Mutating a minibinder against an archaeal RNA polymerase

Our target is a DNA-directed RNA polymerase from an Altiarchaeales archaeon, possibly just one domain of it.

Target sequence: MEFEFLEKKKGVVEVKFDEKEVAVALSKLLQDSGVDAYWYEPHPLYKDVRLHVEGDDAMADLKKAVTGLDKTWKQFSKELSAKLK

Starting binder: DEEEEEEEEEIEAIKRELRRIEKISPDLAKELRDALDPLDDEDADEEEQQEALRKALKTFDKAVDDFEEVKRRFMEAGEEDERRRRRRRRRRR

All the structures are computer models, and every effect on binding is predicted from them rather than measured.

1. With Gly78Asp, the modelled binder appears to bind the target just as tightly. The glycine, in the binder's third helix, only grazes target Lys63. Aspartate forms salt bridges with the target's Lys8 and Lys63 and rests against its Met59, but a few contacts fade elsewhere. Exposed salt bridges often repay little more than the cost of displacing water, which may apply here. Our starting sequence remains the working design.

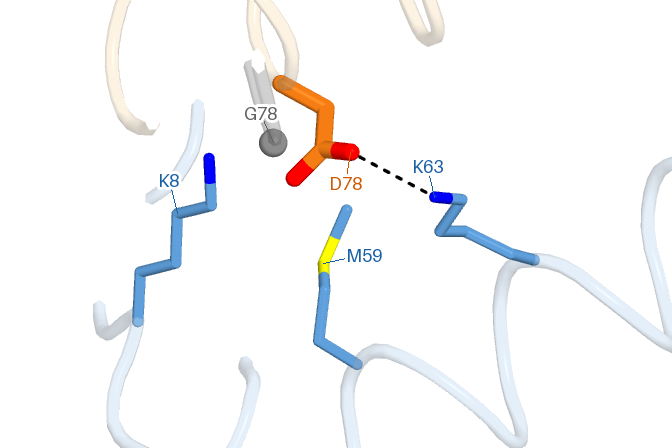
Gly78Asp beside target Lys8, Met59 and Lys63, with the old residue gray, the new one orange and the target's residues blue. Here and below, any dashes link polar atoms that lie close in one sampled model; a bond that most other predictions lack is treated as absent in the text.

2. If Glu68Ser is engineered into this binder, the target is predicted to find it an unchanged partner. Also in the third helix, the glutamate pairs with target Lys74 but sits close to the like-charged target Asp70. Serine hardly reaches either. We remove an attraction and a repulsion together, and they plausibly cancel, so we keep the glutamate.

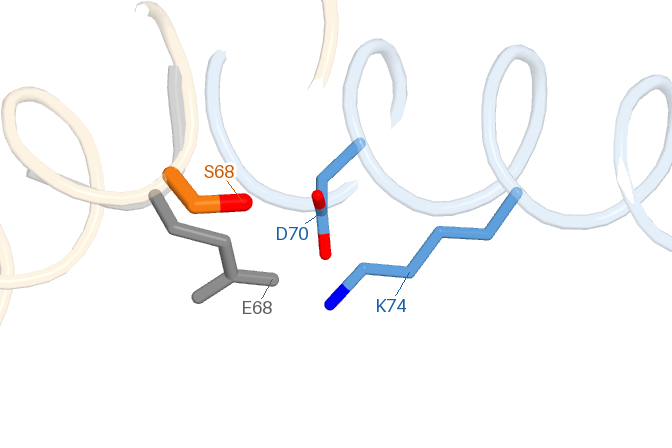
Glu68Ser with target Asp70 and Lys74.

3. The modelled interaction of the Glu68Lys variant keeps the strength of the working design. Reversing the charge could allow pairing with target Asp70, but the lysine settles on no partner. Binder Glu46 meanwhile picks up target Lys85. With acidic, neutral and basic residues faring alike, position 68 seems to contribute little, and we leave it alone.

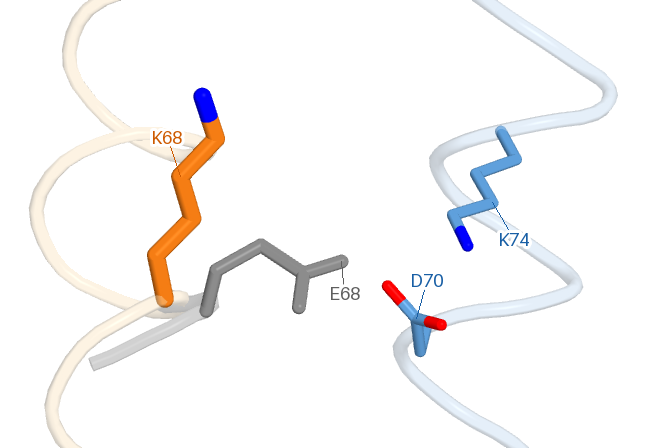
Glu68Lys with target Asp70 and Lys74.

4. Now we look at Gln50Asp, and the prediction is that it does nothing to binding. Early in the third helix, the glutamine hydrogen-bonds to the backbone of target Lys83 and Lys85 and leans on target Leu84. The shorter aspartate retains only the leucine contact. Those bonds to the end of the target chain look dispensable, though we gain no reason to replace the glutamine.

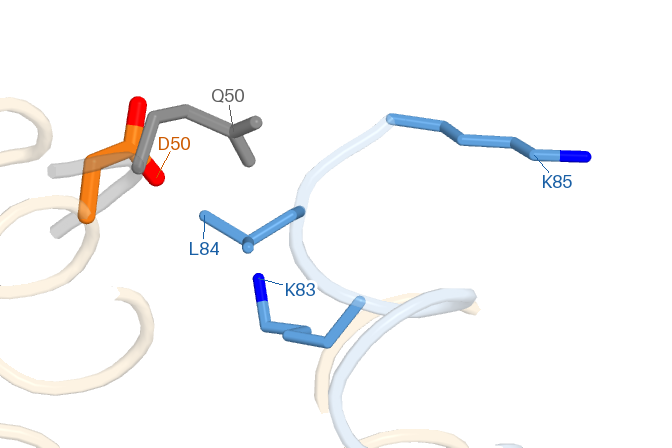
Gln50Asp with target Lys83, Leu84 and Lys85.

5. After Lys71Pro, the binder is predicted to bind as before. This third-helix lysine lies against the target's Val66 and Asp70, forming a salt bridge with the latter while approaching the positive target Lys74. Proline still touches the valine and aspartate but sheds both charge interactions, perhaps another even trade. Proline usually strains a helix, yet no net penalty shows here. We stay with lysine.

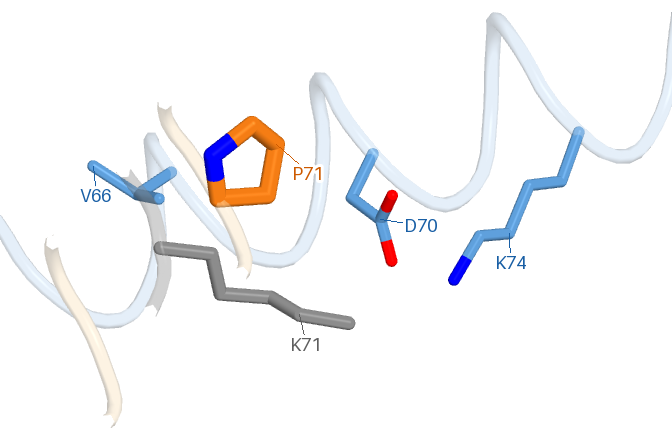
Lys71Pro with target Val66, Asp70 and Lys74.

6. With Ile11Ala/Phe74Asn in place, the binder is expected to match the working design. Position 11, in the first helix, only brushes target Lys83 with either side chain. Phe74, in the third, covers a hydrophobic patch made of the target's Phe3, Phe5, Val15, Phe17, Met59, Leu62 and Val66. Asparagine keeps only Phe3, while binder Val70 reaches target Phe17. Giving up so much for no apparent cost suggests the ring is less useful than it looks, although the paired mutation clouds that reading. Neither is retained.

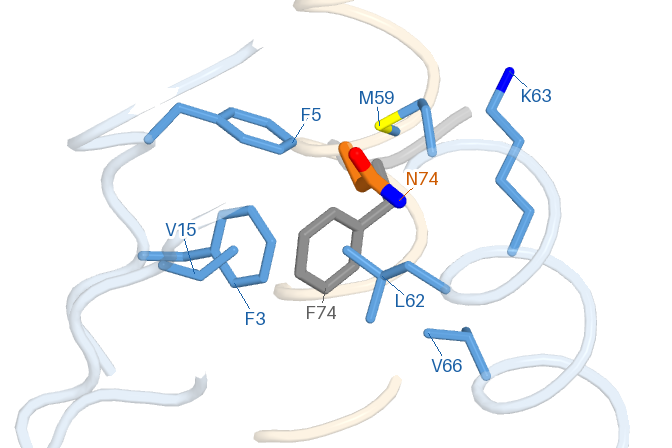
Phe74Asn with target Phe3, Phe5, Val15, Met59, Leu62, Lys63 and Val66.

7. With Leu36Phe, the modelled binder appears to bind the target less tightly. The leucine extends from the second helix to meet target Leu80. The variant yields no reliable bound structure, so we cannot read its contacts. A rigid, larger ring may crowd either this spot or the binder's own core. Leucine stays.

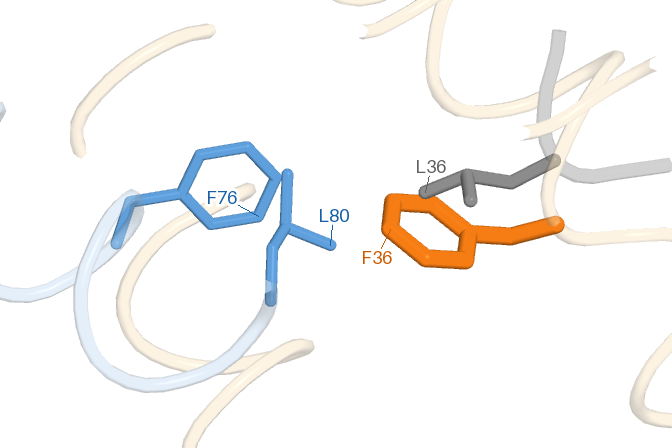
Leu36Phe, overlaid on the earlier design's pose, with target Phe76 and Leu80.

8. If we introduce Ala13Ile/Ile21Glu, the target should find the binder an unchanged partner, according to the prediction. Both sit in the first helix, where position 13 remains at the fringe of target Glu79. Binder Ile21 rests on target Phe76, whereas its replacement hydrogen-bonds to target Trp73. Binder Leu32 also loses Phe76, and binder Asp27 approaches the like-charged target Glu21. The new bond may offset these costs, but we carry neither mutation forward.

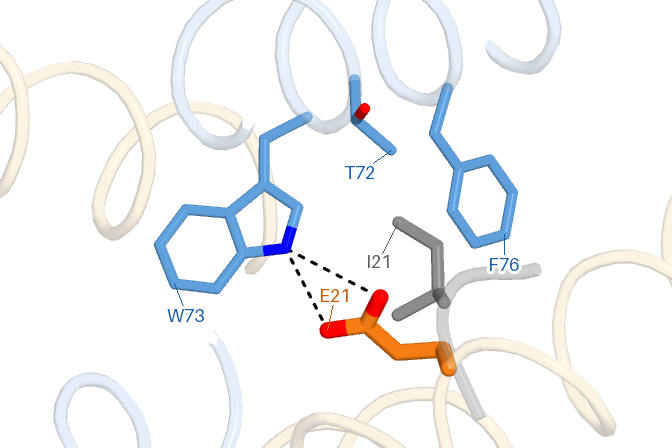
Binder Ile21Glu with target Thr72, Trp73 and Phe76.

9. The predicted interaction of the Glu10Asp variant is as strong as that of the working design. Near the start of the first helix, glutamate forms a salt bridge with target Lys83. Aspartate, one carbon shorter, touches the lysine without making the bridge. This peripheral charge pair seems to matter little, and the sequence stays as it is.

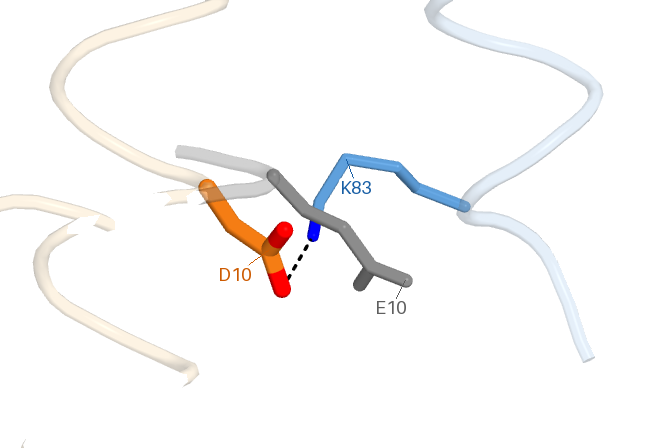
Glu10Asp with target Lys83.

10. We turn to Ala63Gly, which is predicted to have no real effect on binding. In the middle of the third helix, the alanine only skims target Trp73, as does the glycine. Removing the methyl group apparently costs little at the interface, and we keep alanine.

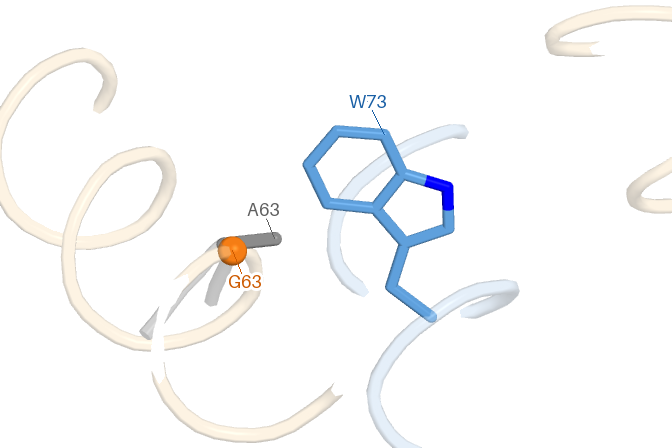
Ala63Gly with target Trp73.

11. After Leu18Trp/Phe60Leu, the binder is predicted to bind more tightly. In the first helix, Leu18 packs against target Phe76, while the larger tryptophan makes only glancing contact. In the third, leucine at 60 preserves the phenylalanine's contacts with target Trp73, Phe76 and Ser77. Nearby, binder Leu57 gains target Ser81 and binder Val64 gains target Lys74. A smaller residue at 60 might let the helix settle more closely, but we cannot divide the credit between the mutations. This pair becomes the working design.

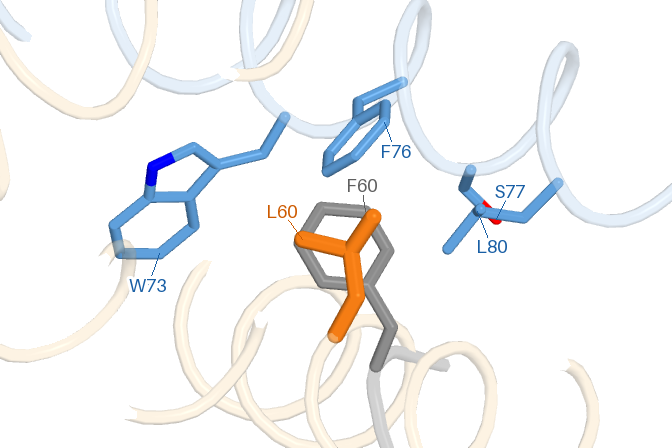
Phe60Leu with target Trp73, Phe76, Ser77 and Leu80.

12. With Phe74Tyr in place, the binder is predicted to underperform the working design. Here the phenylalanine contacts target Phe3, Phe5, Met59, Leu62 and Val66. Tyrosine adds only a hydroxyl, yet the model can no longer place the binder with confidence. The patch may lack room for a longer ring, especially one with a polar tip. We set it aside.

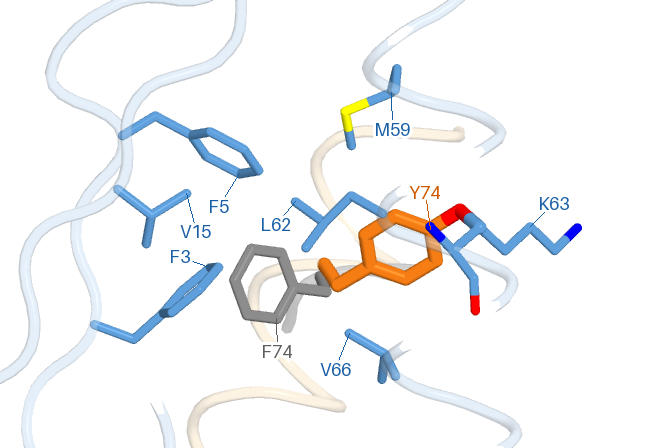
Phe74Tyr with target Phe3, Phe5, Val15, Met59, Leu62, Lys63 and Val66.

13. With Glu7Ala/Ala77Leu, the modelled binder appears to hold the target just as tightly. In the working design, the first-helix Glu7 has no persistent partner, and alanine finds none either. Late in the third helix, position 77 touches target Phe5 as either alanine or leucine. The extra hydrophobic bulk reaches nothing new, which may explain the result. We adopt neither mutation.

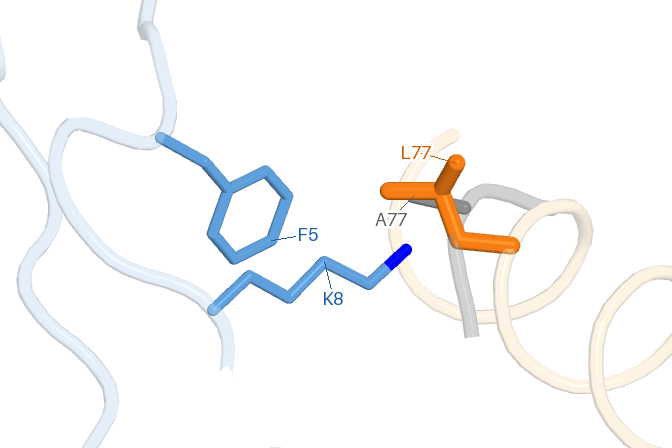
Ala77Leu with target Phe5 and Lys8.

14. If Glu17Phe is built into this binder, the target is expected to find it a looser partner. The first-helix glutamate lies against target Phe76 and near the like-charged target Glu79. A phenylalanine could in principle remove that repulsion and add aromatic packing, but no dependable bound arrangement emerges. The original contacts do not explain the loss, and glutamate stays.

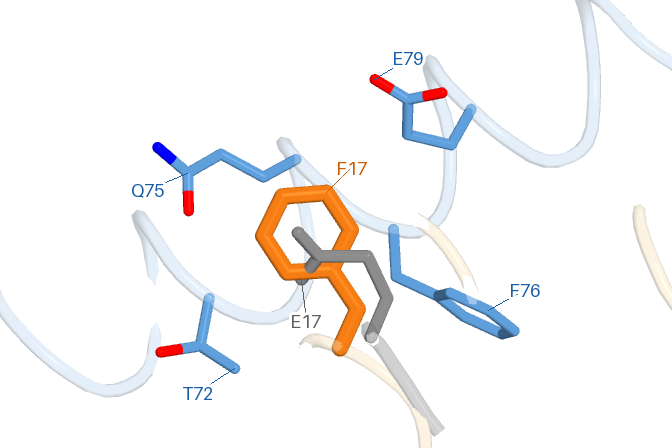
Glu17Phe with target Thr72, Gln75, Phe76 and Glu79.

15. The computed interaction of the Phe74Glu variant loses a great deal of strength against the working design. We are replacing the ring on the hydrophobic patch around target Phe3, Leu62 and Val66, and the resulting pose is too uncertain to interpret. Burying a charge is costly, which could explain why glutamate fares so much worse than the neutral asparagine did in its paired design. We discard it.

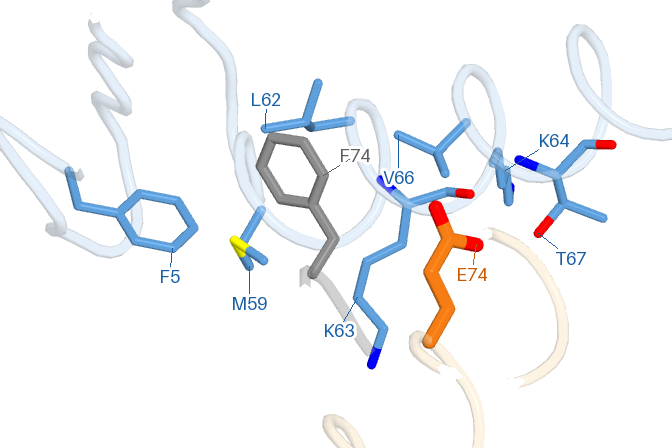
Phe74Glu, overlaid on the earlier design's pose, with target Phe5, Met59, Leu62, Lys63, Lys64, Val66 and Thr67.

16. Next comes Phe74Val, and the prediction is that it greatly enhances binding. Valine keeps target Phe3, Leu62 and Val66, adds target Lys63, and does not reach as far as target Phe5. Binder Val70 now meets target Phe17, and binder Arg73 regains a hydrogen bond to the backbone of target Phe3, while some distant contacts lapse. A compact hydrophobic side chain may let the helix seat better. That would fit the whole series, with small but polar asparagine tolerated, and bulkier tyrosine and charged glutamate disfavored. Valine joins the working design.

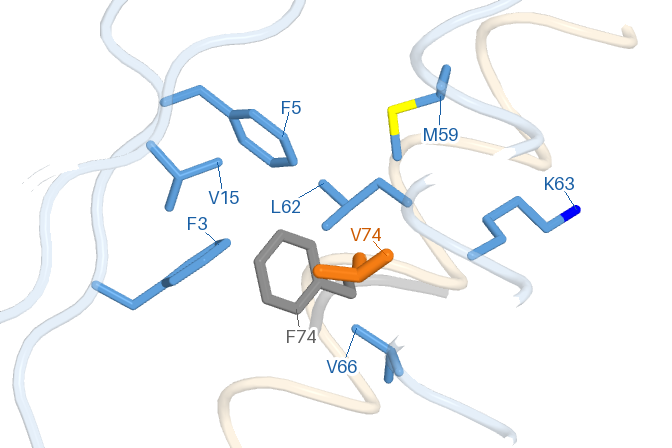
Phe74Val with target Phe3, Phe5, Val15, Met59, Leu62, Lys63 and Val66.

17. After Leu60Met, the binder is expected to bind more tightly. Methionine holds on to target Trp73 and Phe76 but lets go of Ser77. Binder Ala56 gains target Leu80, while binder Trp18 loses touch with Phe76 and binder Asp61 loses a hydrogen bond to Ser77. The contacts alone show no clear gain, but a flexible, unbranched side chain may conform to these target rings better than leucine or phenylalanine. We take methionine into the working design.

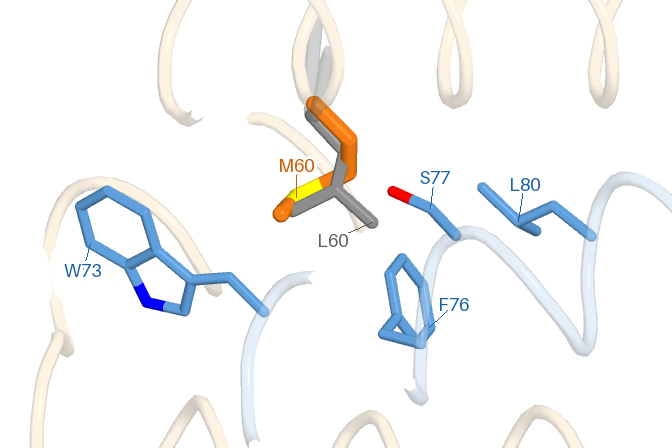
Leu60Met with target Trp73, Phe76, Ser77 and Leu80.

18. With Phe67Leu in place, the binder is predicted to match the working design. This third-helix ring spans target Val22, Val66, Leu69, Asp70 and Trp73. Leucine gives up the valines and retains the rest, while binder Ile24 picks up target Leu69. A smaller hydrophobic residue seems sufficient but offers no advantage, so phenylalanine stays.

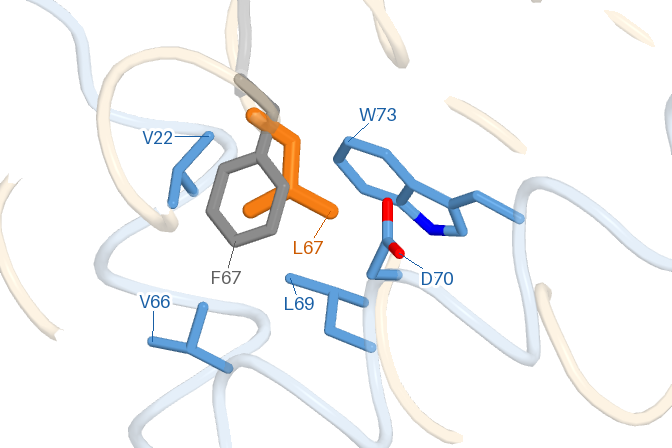
Phe67Leu with target Val22, Val66, Leu69, Asp70 and Trp73.

Our best design is therefore number 17, which carries Leu18Trp/Phe60Met/Phe74Val. It has a confidently modelled interface and is predicted to bind far better than the starting binder.

Final sequence: DEEEEEEEEEIEAIKREWRRIEKISPDLAKELRDALDPLDDEDADEEEQQEALRKALKTMDKAVDDFEEVKRRVMEAGEEDERRRRRRRRRRR

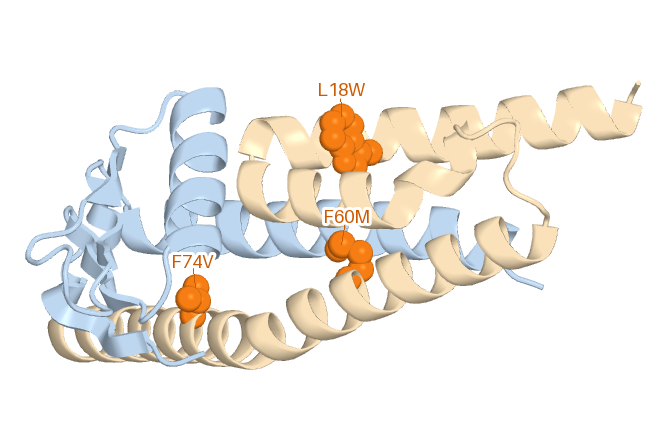
The final complex, with the target pale blue, the binder pale orange and the side chains that differ from the start shown as orange spheres.

So what does this target want? The predictions favor well-fitted hydrophobic side chains, chiefly along the binder's third helix. Position 74 does best with compact valine against the target's Phe3, Leu62 and Val66. Position 60 favors flexible methionine against target Trp73 and Phe76, in a background containing Trp18, whose own contribution is unresolved. Between them, position 67 accepts phenylalanine or leucine. Binder Ile14, Ile21, Leu32, Leu36, Leu53 and Leu57 extend the modelled packing along target Phe76, Leu80 and Leu84, though most were never varied.

The predictions argue against a negative charge or a tyrosine at 74, and against phenylalanine at 17 or 36. They are largely indifferent to the polar mutations tried at 10, 50, 68 and 78. On this surface, they favor getting the size and shape of the hydrophobic residues to fit over adding salt bridges at the edge.